Designing a Minibinder for a Streptomyces Immunity 7 Family Protein

The target is an Immunity 7 family protein from an unclassified Streptomyces, and the sequence used here may be a single domain of it. The binder is a 63-residue miniprotein built largely of strands.

Target sequence: MYEFHGWFGISEDPYEDDAQSLRSGVEELRARIGTVQWSSSCKVVLDVFNGLPVVTAAGQTNHKGYEAEQLDELVAYIARRFPGSWGLLHDRSDEGDLPNADNAFRVRVMRRGGESRSASIPSSRRAIR

Starting binder: EIKIEEIDGDYYISPDSYSPPDITGNSLTYYVKDEGQSYRVTITYFRDDDGDDKVKITITPLN

Backbone model:
Amino acid sequence: MYEFHGWFGISEDPYEDDAQSLRSGVEELRARIGTVQWSSSCKVVLDVFNGLPVVTAAGQTNHKGYEAEQLDELVAYIARRFPGSWGLLHDRSDEGDLPNADNAFRVRVMRRGGESRSASIPSSRRAIR
Amino acid sequence: EIKIEEIDGDYYISPDSYSPPDITGNSLTYYVKDEGQSYRVTITYFRDDDGDDKVKITITPLN
């Protein structure tokens, strides 16, 4: 079983967004999300709350596989294309394929002002080949 | 006690059991059990007054 829950505020700049550029970028991101065939047990959507574009992600699959890979790729894309973005992603797997422990849950953090190296790839310090 | 590790800015929490989290904007809230004790664990992303991004972890025993 693989399970995830996340919330990401979308921004192109850590300090100030250009509203027109952000509006165009949000449409690109919505299209990117739509290219993925999410299973019926998963929901990944872009909504706007009081002018703030937000990606919400929640889901559960029988095994860590396609949706986990697509989620990782999406988070990496957001961090690169929208470097002002920020948020939290919870995930866990009961199959022992997270970097640290079989029974741990992981909270990944997207931080503004740079590529989210922690949110998109396994930590090299704790990863065991 | 609840083991928490930080690795490259991510957090790994290892209770004996836990619920799926409640998500409220910039926070995740878990109800966990560890060694027979129940806790509420809240993980909150925020930007401090200097503009630096921070994560606050609050662990509250429930009796």

The site on the target is a set of strands and their neighboring loops. It includes the strand from Phe105 to Met110, a nearby surface formed by His5, Trp7, Trp86, Leu88 and His90, and a loop carrying Arg111 and Arg112.

All structures and binding effects described here come from calculation rather than experiment. Each round makes substitutions in the binder and compares the result with the reference, the best design so far.

Round 1. Leucine goes in place of Tyr45, and glutamate in place of Lys54. The tyrosine lies against the target's Trp86, Leu88, Val109 and Arg111 and hydrogen-bonds to Arg112, while the lysine has no lasting contact. The pair is computed to be strongly favorable and becomes the reference. Leu45 gives up the arginines but nestles against Trp86, Gly87, Leu88 and Val109. A compact nonpolar side chain probably fits this patch better, although Glu54, also out of contact, may contribute.

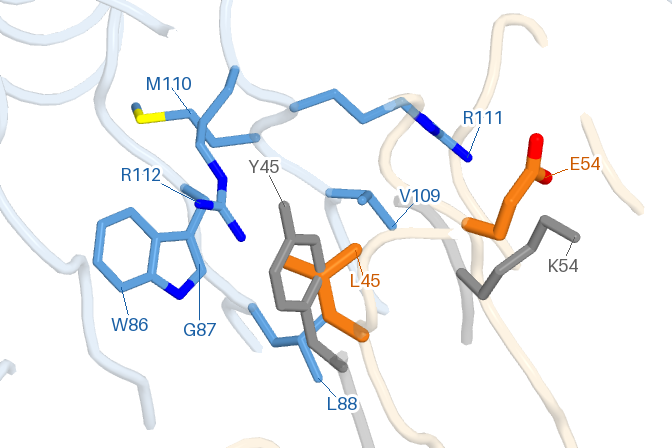
Leucine in place of Tyr45 and glutamate in place of Lys54, with target Trp86, Leu88 and Val109; old side chains are gray, new ones orange and target residues blue. Throughout, dashed lines are the polar contacts of just the one model drawn; the text goes by what most predictions agree on, which may be fewer bonds.

Round 2. Valine is put in place of Ile43, which touches the target's Val107, and glutamate in place of Arg47, which hydrogen-bonds to the target's Pro14 backbone and sits against the like-charged Arg112. This design comes out ahead in the prediction, and both substitutions are carried forward. Val43 keeps its contact, Glu47 forms a salt bridge with Arg112, and the binder's Asp52 gains one with the target's Arg125. Turning repulsion into attraction is a likely reason, though the valine's share is unknown.

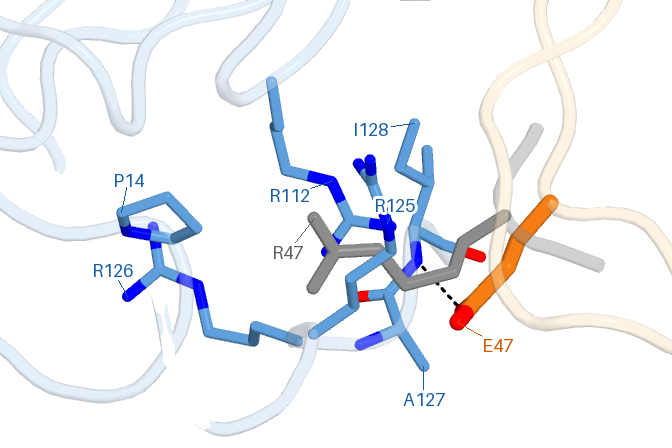
Glutamate in place of Arg47, with target Pro14, Arg112 and Arg125.

Round 3. Leucine stands in place of Ser27, which grazes the target's Leu88, and glutamate in place of Asp53, which hydrogen-bonds to the target's Arg111 and Arg112 and forms a salt bridge with the latter. The result is computed to be unfavorable. Leu27 remains peripheral, Glu53 loses the salt bridge and the bond to Arg111, and the binder shifts. The charge is the same, so the longer side chain may be the difficulty.

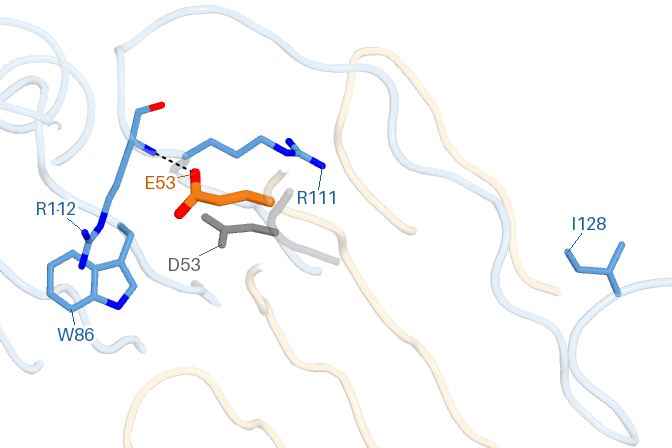
Glutamate in place of Asp53, with target Arg111 and Arg112.

Round 4. The substitutions are histidine in place of Tyr18 and leucine in place of Val32. The tyrosine rests on the target's Arg92 and Phe105 and hydrogen-bonds to the Ala104 backbone; the valine has no regular partner. In the prediction this variant falls far behind. Leu32 gains no contact, His18 only brushes Arg92, and the binder moves. The smaller ring probably cannot span what tyrosine does.

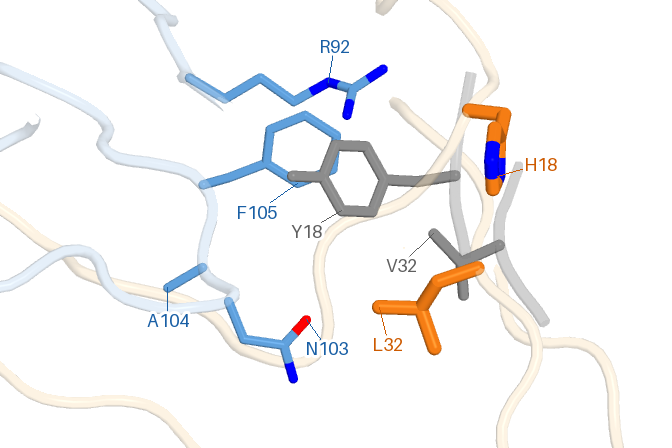
Histidine in place of Tyr18 and leucine in place of Val32, with target Arg92, Ala104 and Phe105.

Round 5. Glutamine is tried in place of Glu6, which lightly touches the target's Arg111, with tryptophan in place of Val55, which meets the target's Val109. The combination is computed to be highly unfavorable. No reliable bound arrangement emerges, so new contacts cannot be assigned. Tryptophan may be too bulky for the valine's space.

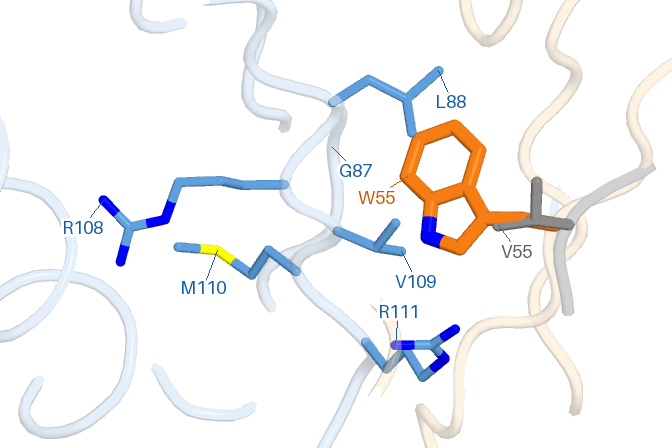
Tryptophan in place of Val55, laid onto the reference pose, with target Leu88 and Val109.

Round 6. This round has valine in place of Ile4, which makes no persistent contact, and aspartate in place of Gly9, whose backbone hydrogen-bonds to the target's Arg111. It comes out far behind in the prediction. Val4 reaches the target's Ile128, but Asp9 only skims Val109 and Arg111, and in the altered pose the binder's Asp10 loses its bond to the Val109 backbone. The loop may need a backbone shape that glycine adopts most easily.

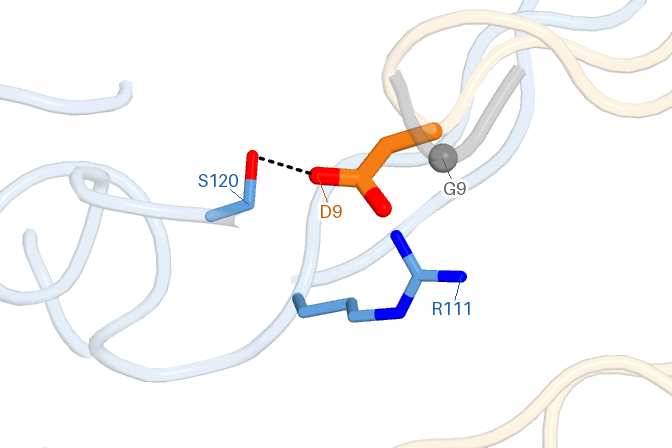
Aspartate in place of Gly9, with target Arg111.

Round 7. Leucine goes in place of Ile7, which is just within reach of the target's Asn100, and glutamate in place of Ile13, which pairs backbone to backbone with the target's Phe105 and also leans on it. The computed effect is very unfavorable, and the binder cannot be placed with confidence. A charge against the nonpolar phenylalanine ring is a plausible cause.

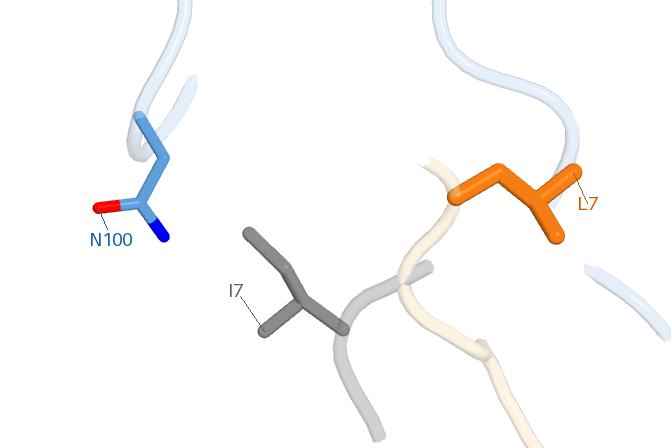
Leucine in place of Ile7, laid onto the reference pose, with target Asn100.

Round 8. Phenylalanine appears both in place of Leu45, which covers the target's Trp86, Gly87 and Leu88, and in place of Glu47, the partner of the target's Arg112. The prediction puts this design far behind. Phe45 touches Trp86, Leu88 and Val109, and Phe47 lies against Trp86 and Arg112. The salt bridges from the binder's positions 47 and 52 are gone, and the added aromatic surface apparently does not compensate.

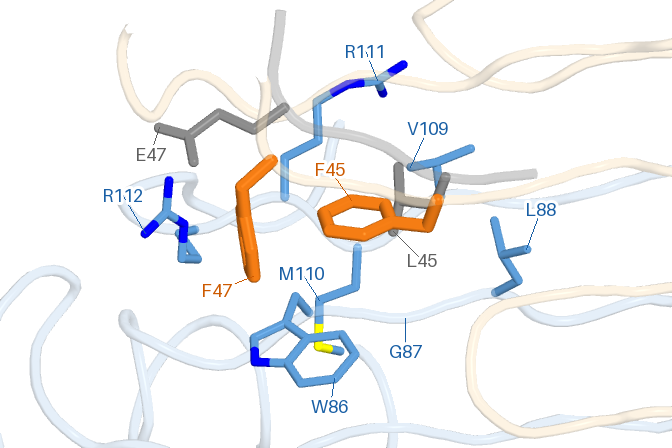
Phenylalanine in place of Leu45 and Glu47, with target Trp86, Leu88 and Arg112.

Round 9. The same positions, facing the target's Trp86 patch and Arg112, now receive isoleucine in place of Leu45 and lysine in place of Glu47. These are computed to be strongly unfavorable. Ile45 keeps the leucine's partners, but Lys47 brings a positive charge beside Arg112, and the binder's Asp52 parts from the target's Arg125. Repulsion is the likelier explanation, consistent with round 2.

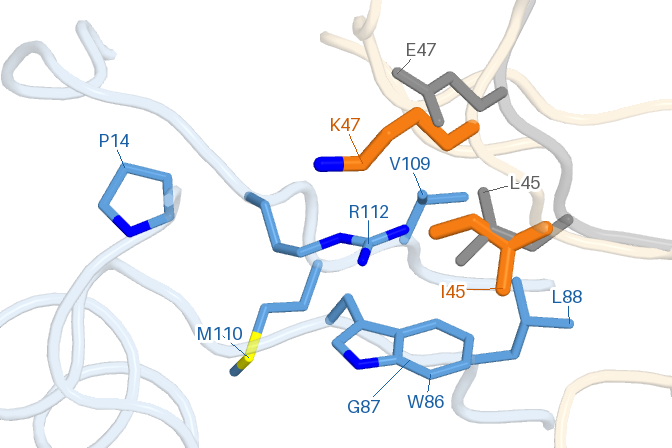
Isoleucine in place of Leu45 and lysine in place of Glu47, with target Trp86, Leu88 and Arg112.

Round 10. Asparagine is put in place of Asp10, which lies along the target's Arg108 and hydrogen-bonds to the Val109 backbone, and isoleucine in place of Val43, beside the target's Val107. The variant ends far behind in the prediction. Both positions keep their contacts, which therefore do not explain the result. Removing a negative charge near Arg108 may matter, as may the loss of the bridge from binder Asp52 to target Arg125.

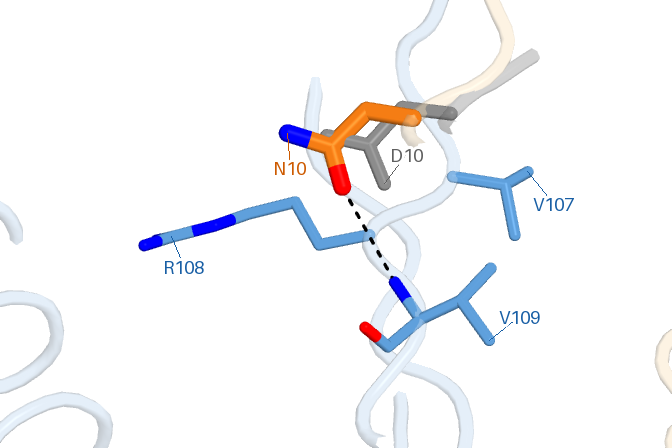
Asparagine in place of Asp10, with target Arg108 and Val109.

Round 11. Methionine in place of Gly9 is combined with glutamate in place of Asp53. Both original residues hydrogen-bond to the target's Arg111, and the aspartate also holds Arg112. The pair is computed to be highly unfavorable and yields no dependable pose. Disturbing both grips on this arginine loop may be the cause, in keeping with rounds 3 and 6.

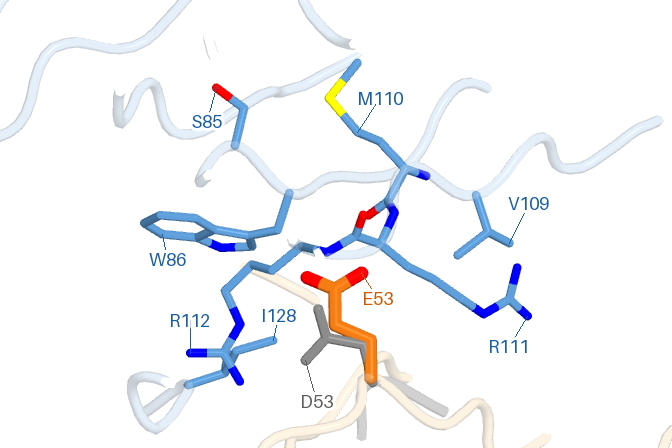
Glutamate in place of Asp53, laid onto the reference pose, with target Arg111 and Arg112.

Round 12. Valine stands in place of Gly9, the backbone partner of the target's Arg111, and glutamate in place of Asn26, at the fringe of the target's Leu88. This design comes out far behind in the prediction, with its placement left uncertain. Acidic, long and branched residues at position 9 have now all accompanied large setbacks, suggesting a need for glycine, although none is tested alone.

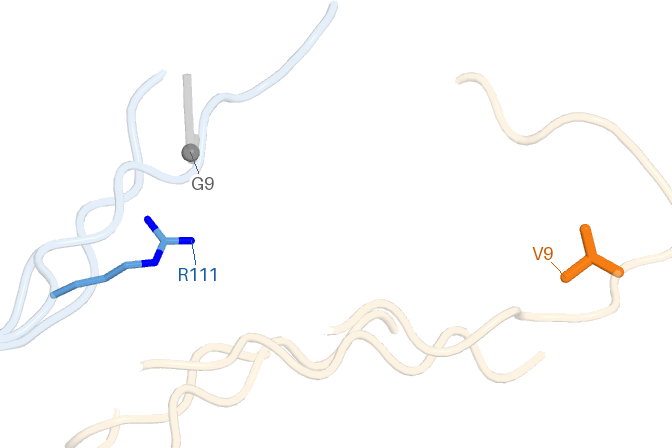
Valine in place of Gly9, laid onto the reference pose, with target Arg111.

Round 13. Phenylalanine goes in place of Tyr12, which touches the target's Pro99 and Arg106, and glutamine in place of Tyr30, which hydrogen-bonds to the target's His90 and rests against His90 and Phe105. The computed outcome is unfavorable. Phe12 keeps its partners and adds Asn100. Gln30 retains the hydrogen bond and the Phe105 contact but no longer packs against His90, and the binder is displaced. A hydrogen bond may not be enough without the ring.

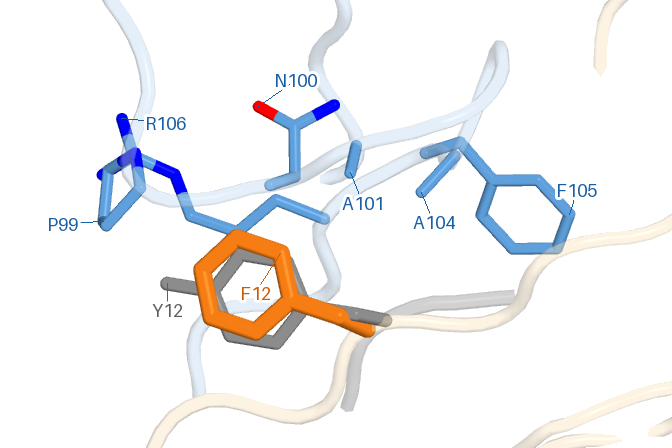
Phenylalanine in place of Tyr12, with target Pro99, Asn100 and Arg106.

Round 14. The substitutions are asparagine in place of Pro20, which meets the target's Glu3, and serine in place of Pro21, which sits on the target's His5 and His90. Together they are computed to be very unfavorable. Asn20 finds no steady partner, and Ser21 trades its packing for a hydrogen bond to His90. The prolines probably both stiffen the loop and supply a close-fitting surface.

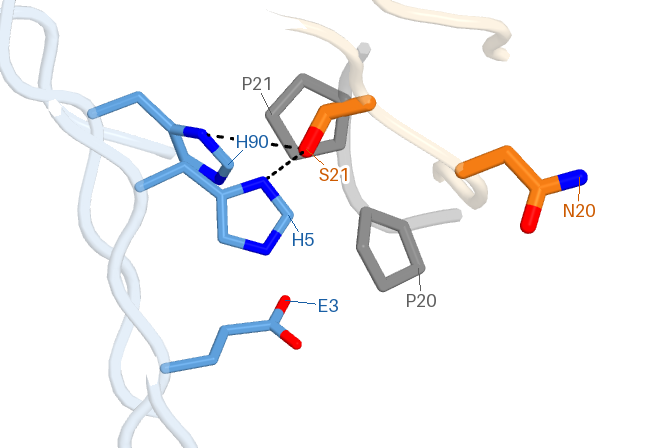
Asparagine in place of Pro20 and serine in place of Pro21, with target Glu3, His5 and His90.

Round 15. Serine is tried in place of Ile13, the strand partner of the target's Phe105, with phenylalanine in place of Tyr30, which engages the target's His90 and Phe105. The prediction leaves this variant far behind. Ser13 drops out of contact, Phe30 keeps only its packing against His90, and the binder shifts, losing hydrogen bonds elsewhere. Both substitutions release Phe105, which suggests that it is an important anchor.

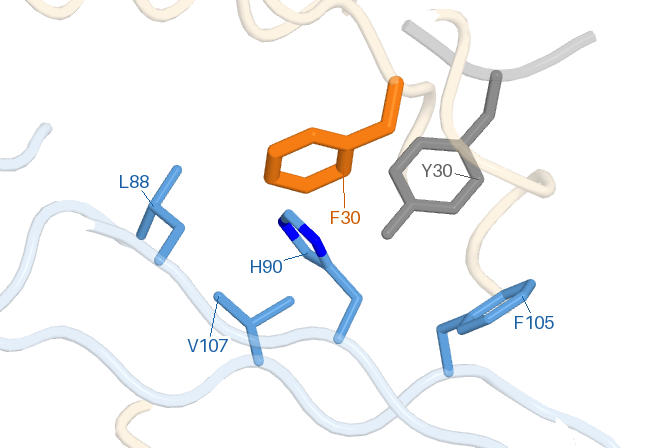
Phenylalanine in place of Tyr30, with target His90 and Phe105.

Round 16. Histidine goes in place of Tyr11, which pairs with the target's Val107 backbone and touches Val109, and proline in place of Leu28, which contacts the target's Leu88, His90 and Val107. The effect is computed to be strongly unfavorable, and no convincing complex results. Proline lacks a backbone NH and may disrupt the binder's strand, while histidine offers Val109 a smaller, more polar ring.

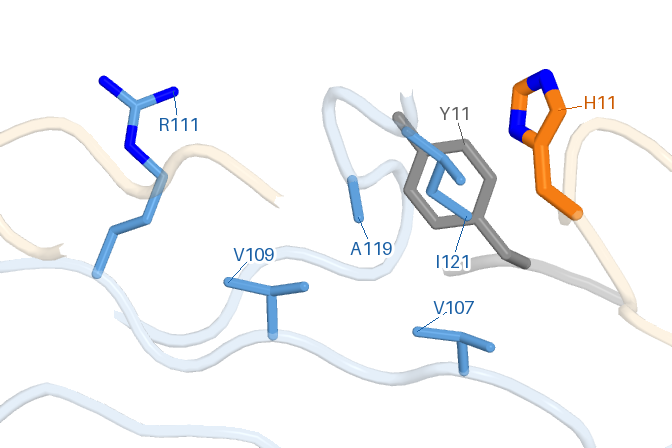
Histidine in place of Tyr11, laid onto the reference pose, with target Val107 and Val109.

Round 17. Tryptophan is placed at two positions: in place of Glu47, which bridges to the target's Arg112, and in place of Gly51, which has no regular contact. The design comes out behind in the prediction. Trp47 lies against the target's Trp86 and Arg112, and Trp51 against its Tyr15 and Arg112. As in round 8, aromatic packing seems not to make up for the salt bridge.

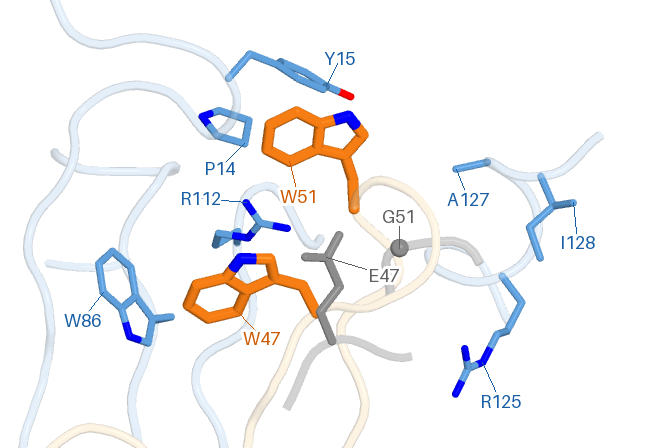
Tryptophan in place of Glu47 and Gly51, with target Tyr15, Trp86 and Arg112.

Round 18. Leucine goes in place of Pro21, which rests on the target's His5 and His90, and in place of Ile23, which touches the target's Gly6 and Trp7. The pair is computed to be highly unfavorable. Leu23 keeps its partners and adds His5, but Leu21 loses contact, and the binder's Asp52 separates from the target's Arg125. With round 14, this suggests that proline's shape matters at position 21.

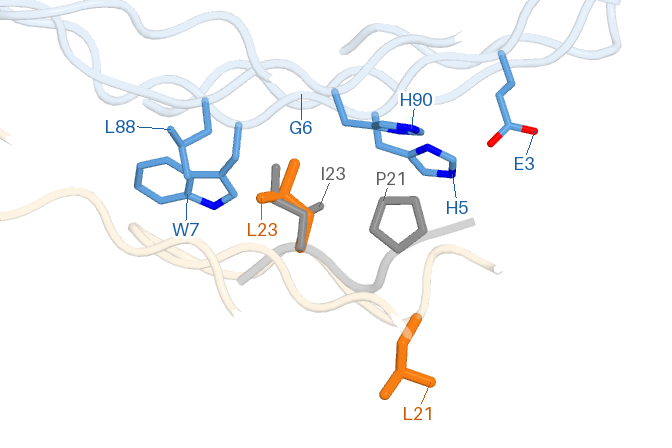
Leucine in place of Pro21 and Ile23, with target His5, Trp7 and His90.

The best design overall is the reference from round 2, carrying Val43, Leu45, Glu47 and Glu54. It comes out far ahead of the starting binder in the prediction, and its interface is modelled with confidence.

Final binder: EIKIEEIDGDYYISPDSYSPPDITGNSLTYYVKDEGQSYRVTVTLFEDDDGDDEVKITITPLN

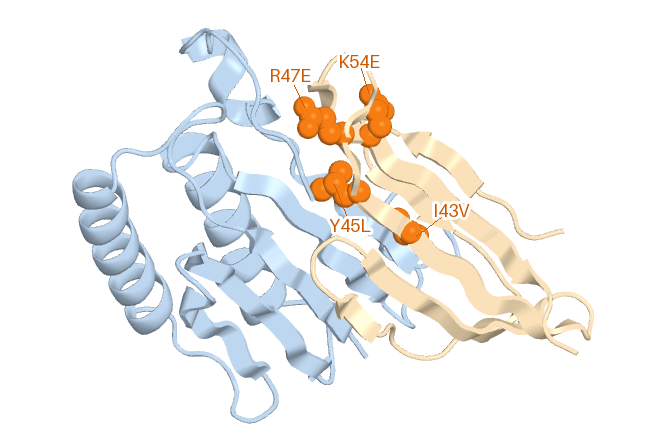
The whole final complex, with the target pale blue, the binder pale orange and the side chains that differ from the start as orange spheres.

Because every round pairs its substitutions, the preferences of single positions are inferences. The predictions favor a binder strand that pairs with the target's Phe105 and Val107 through Ile13 and Tyr11, preceded by glycine at 9 and aspartate at 10. Around the target's Phe105 and His90 they favor nonpolar Ile13 and Leu28, tyrosines at 18 and 30, and the proline pair at 20 and 21. Against the target's Trp86, Leu88, Val107 and Val109 they favor modest aliphatic side chains: leucine at 45 and valines at 43 and 55. Toward the target's Arg112 and Arg125 they favor acids, with glutamate at 47 and aspartates at 52 and 53.

The predictions argue against a positive or aromatic residue at binder position 47, a longer acid at 53, any of the side chains tried at 9, a polar residue at 13, great bulk at 55, and proline in the strand at 28.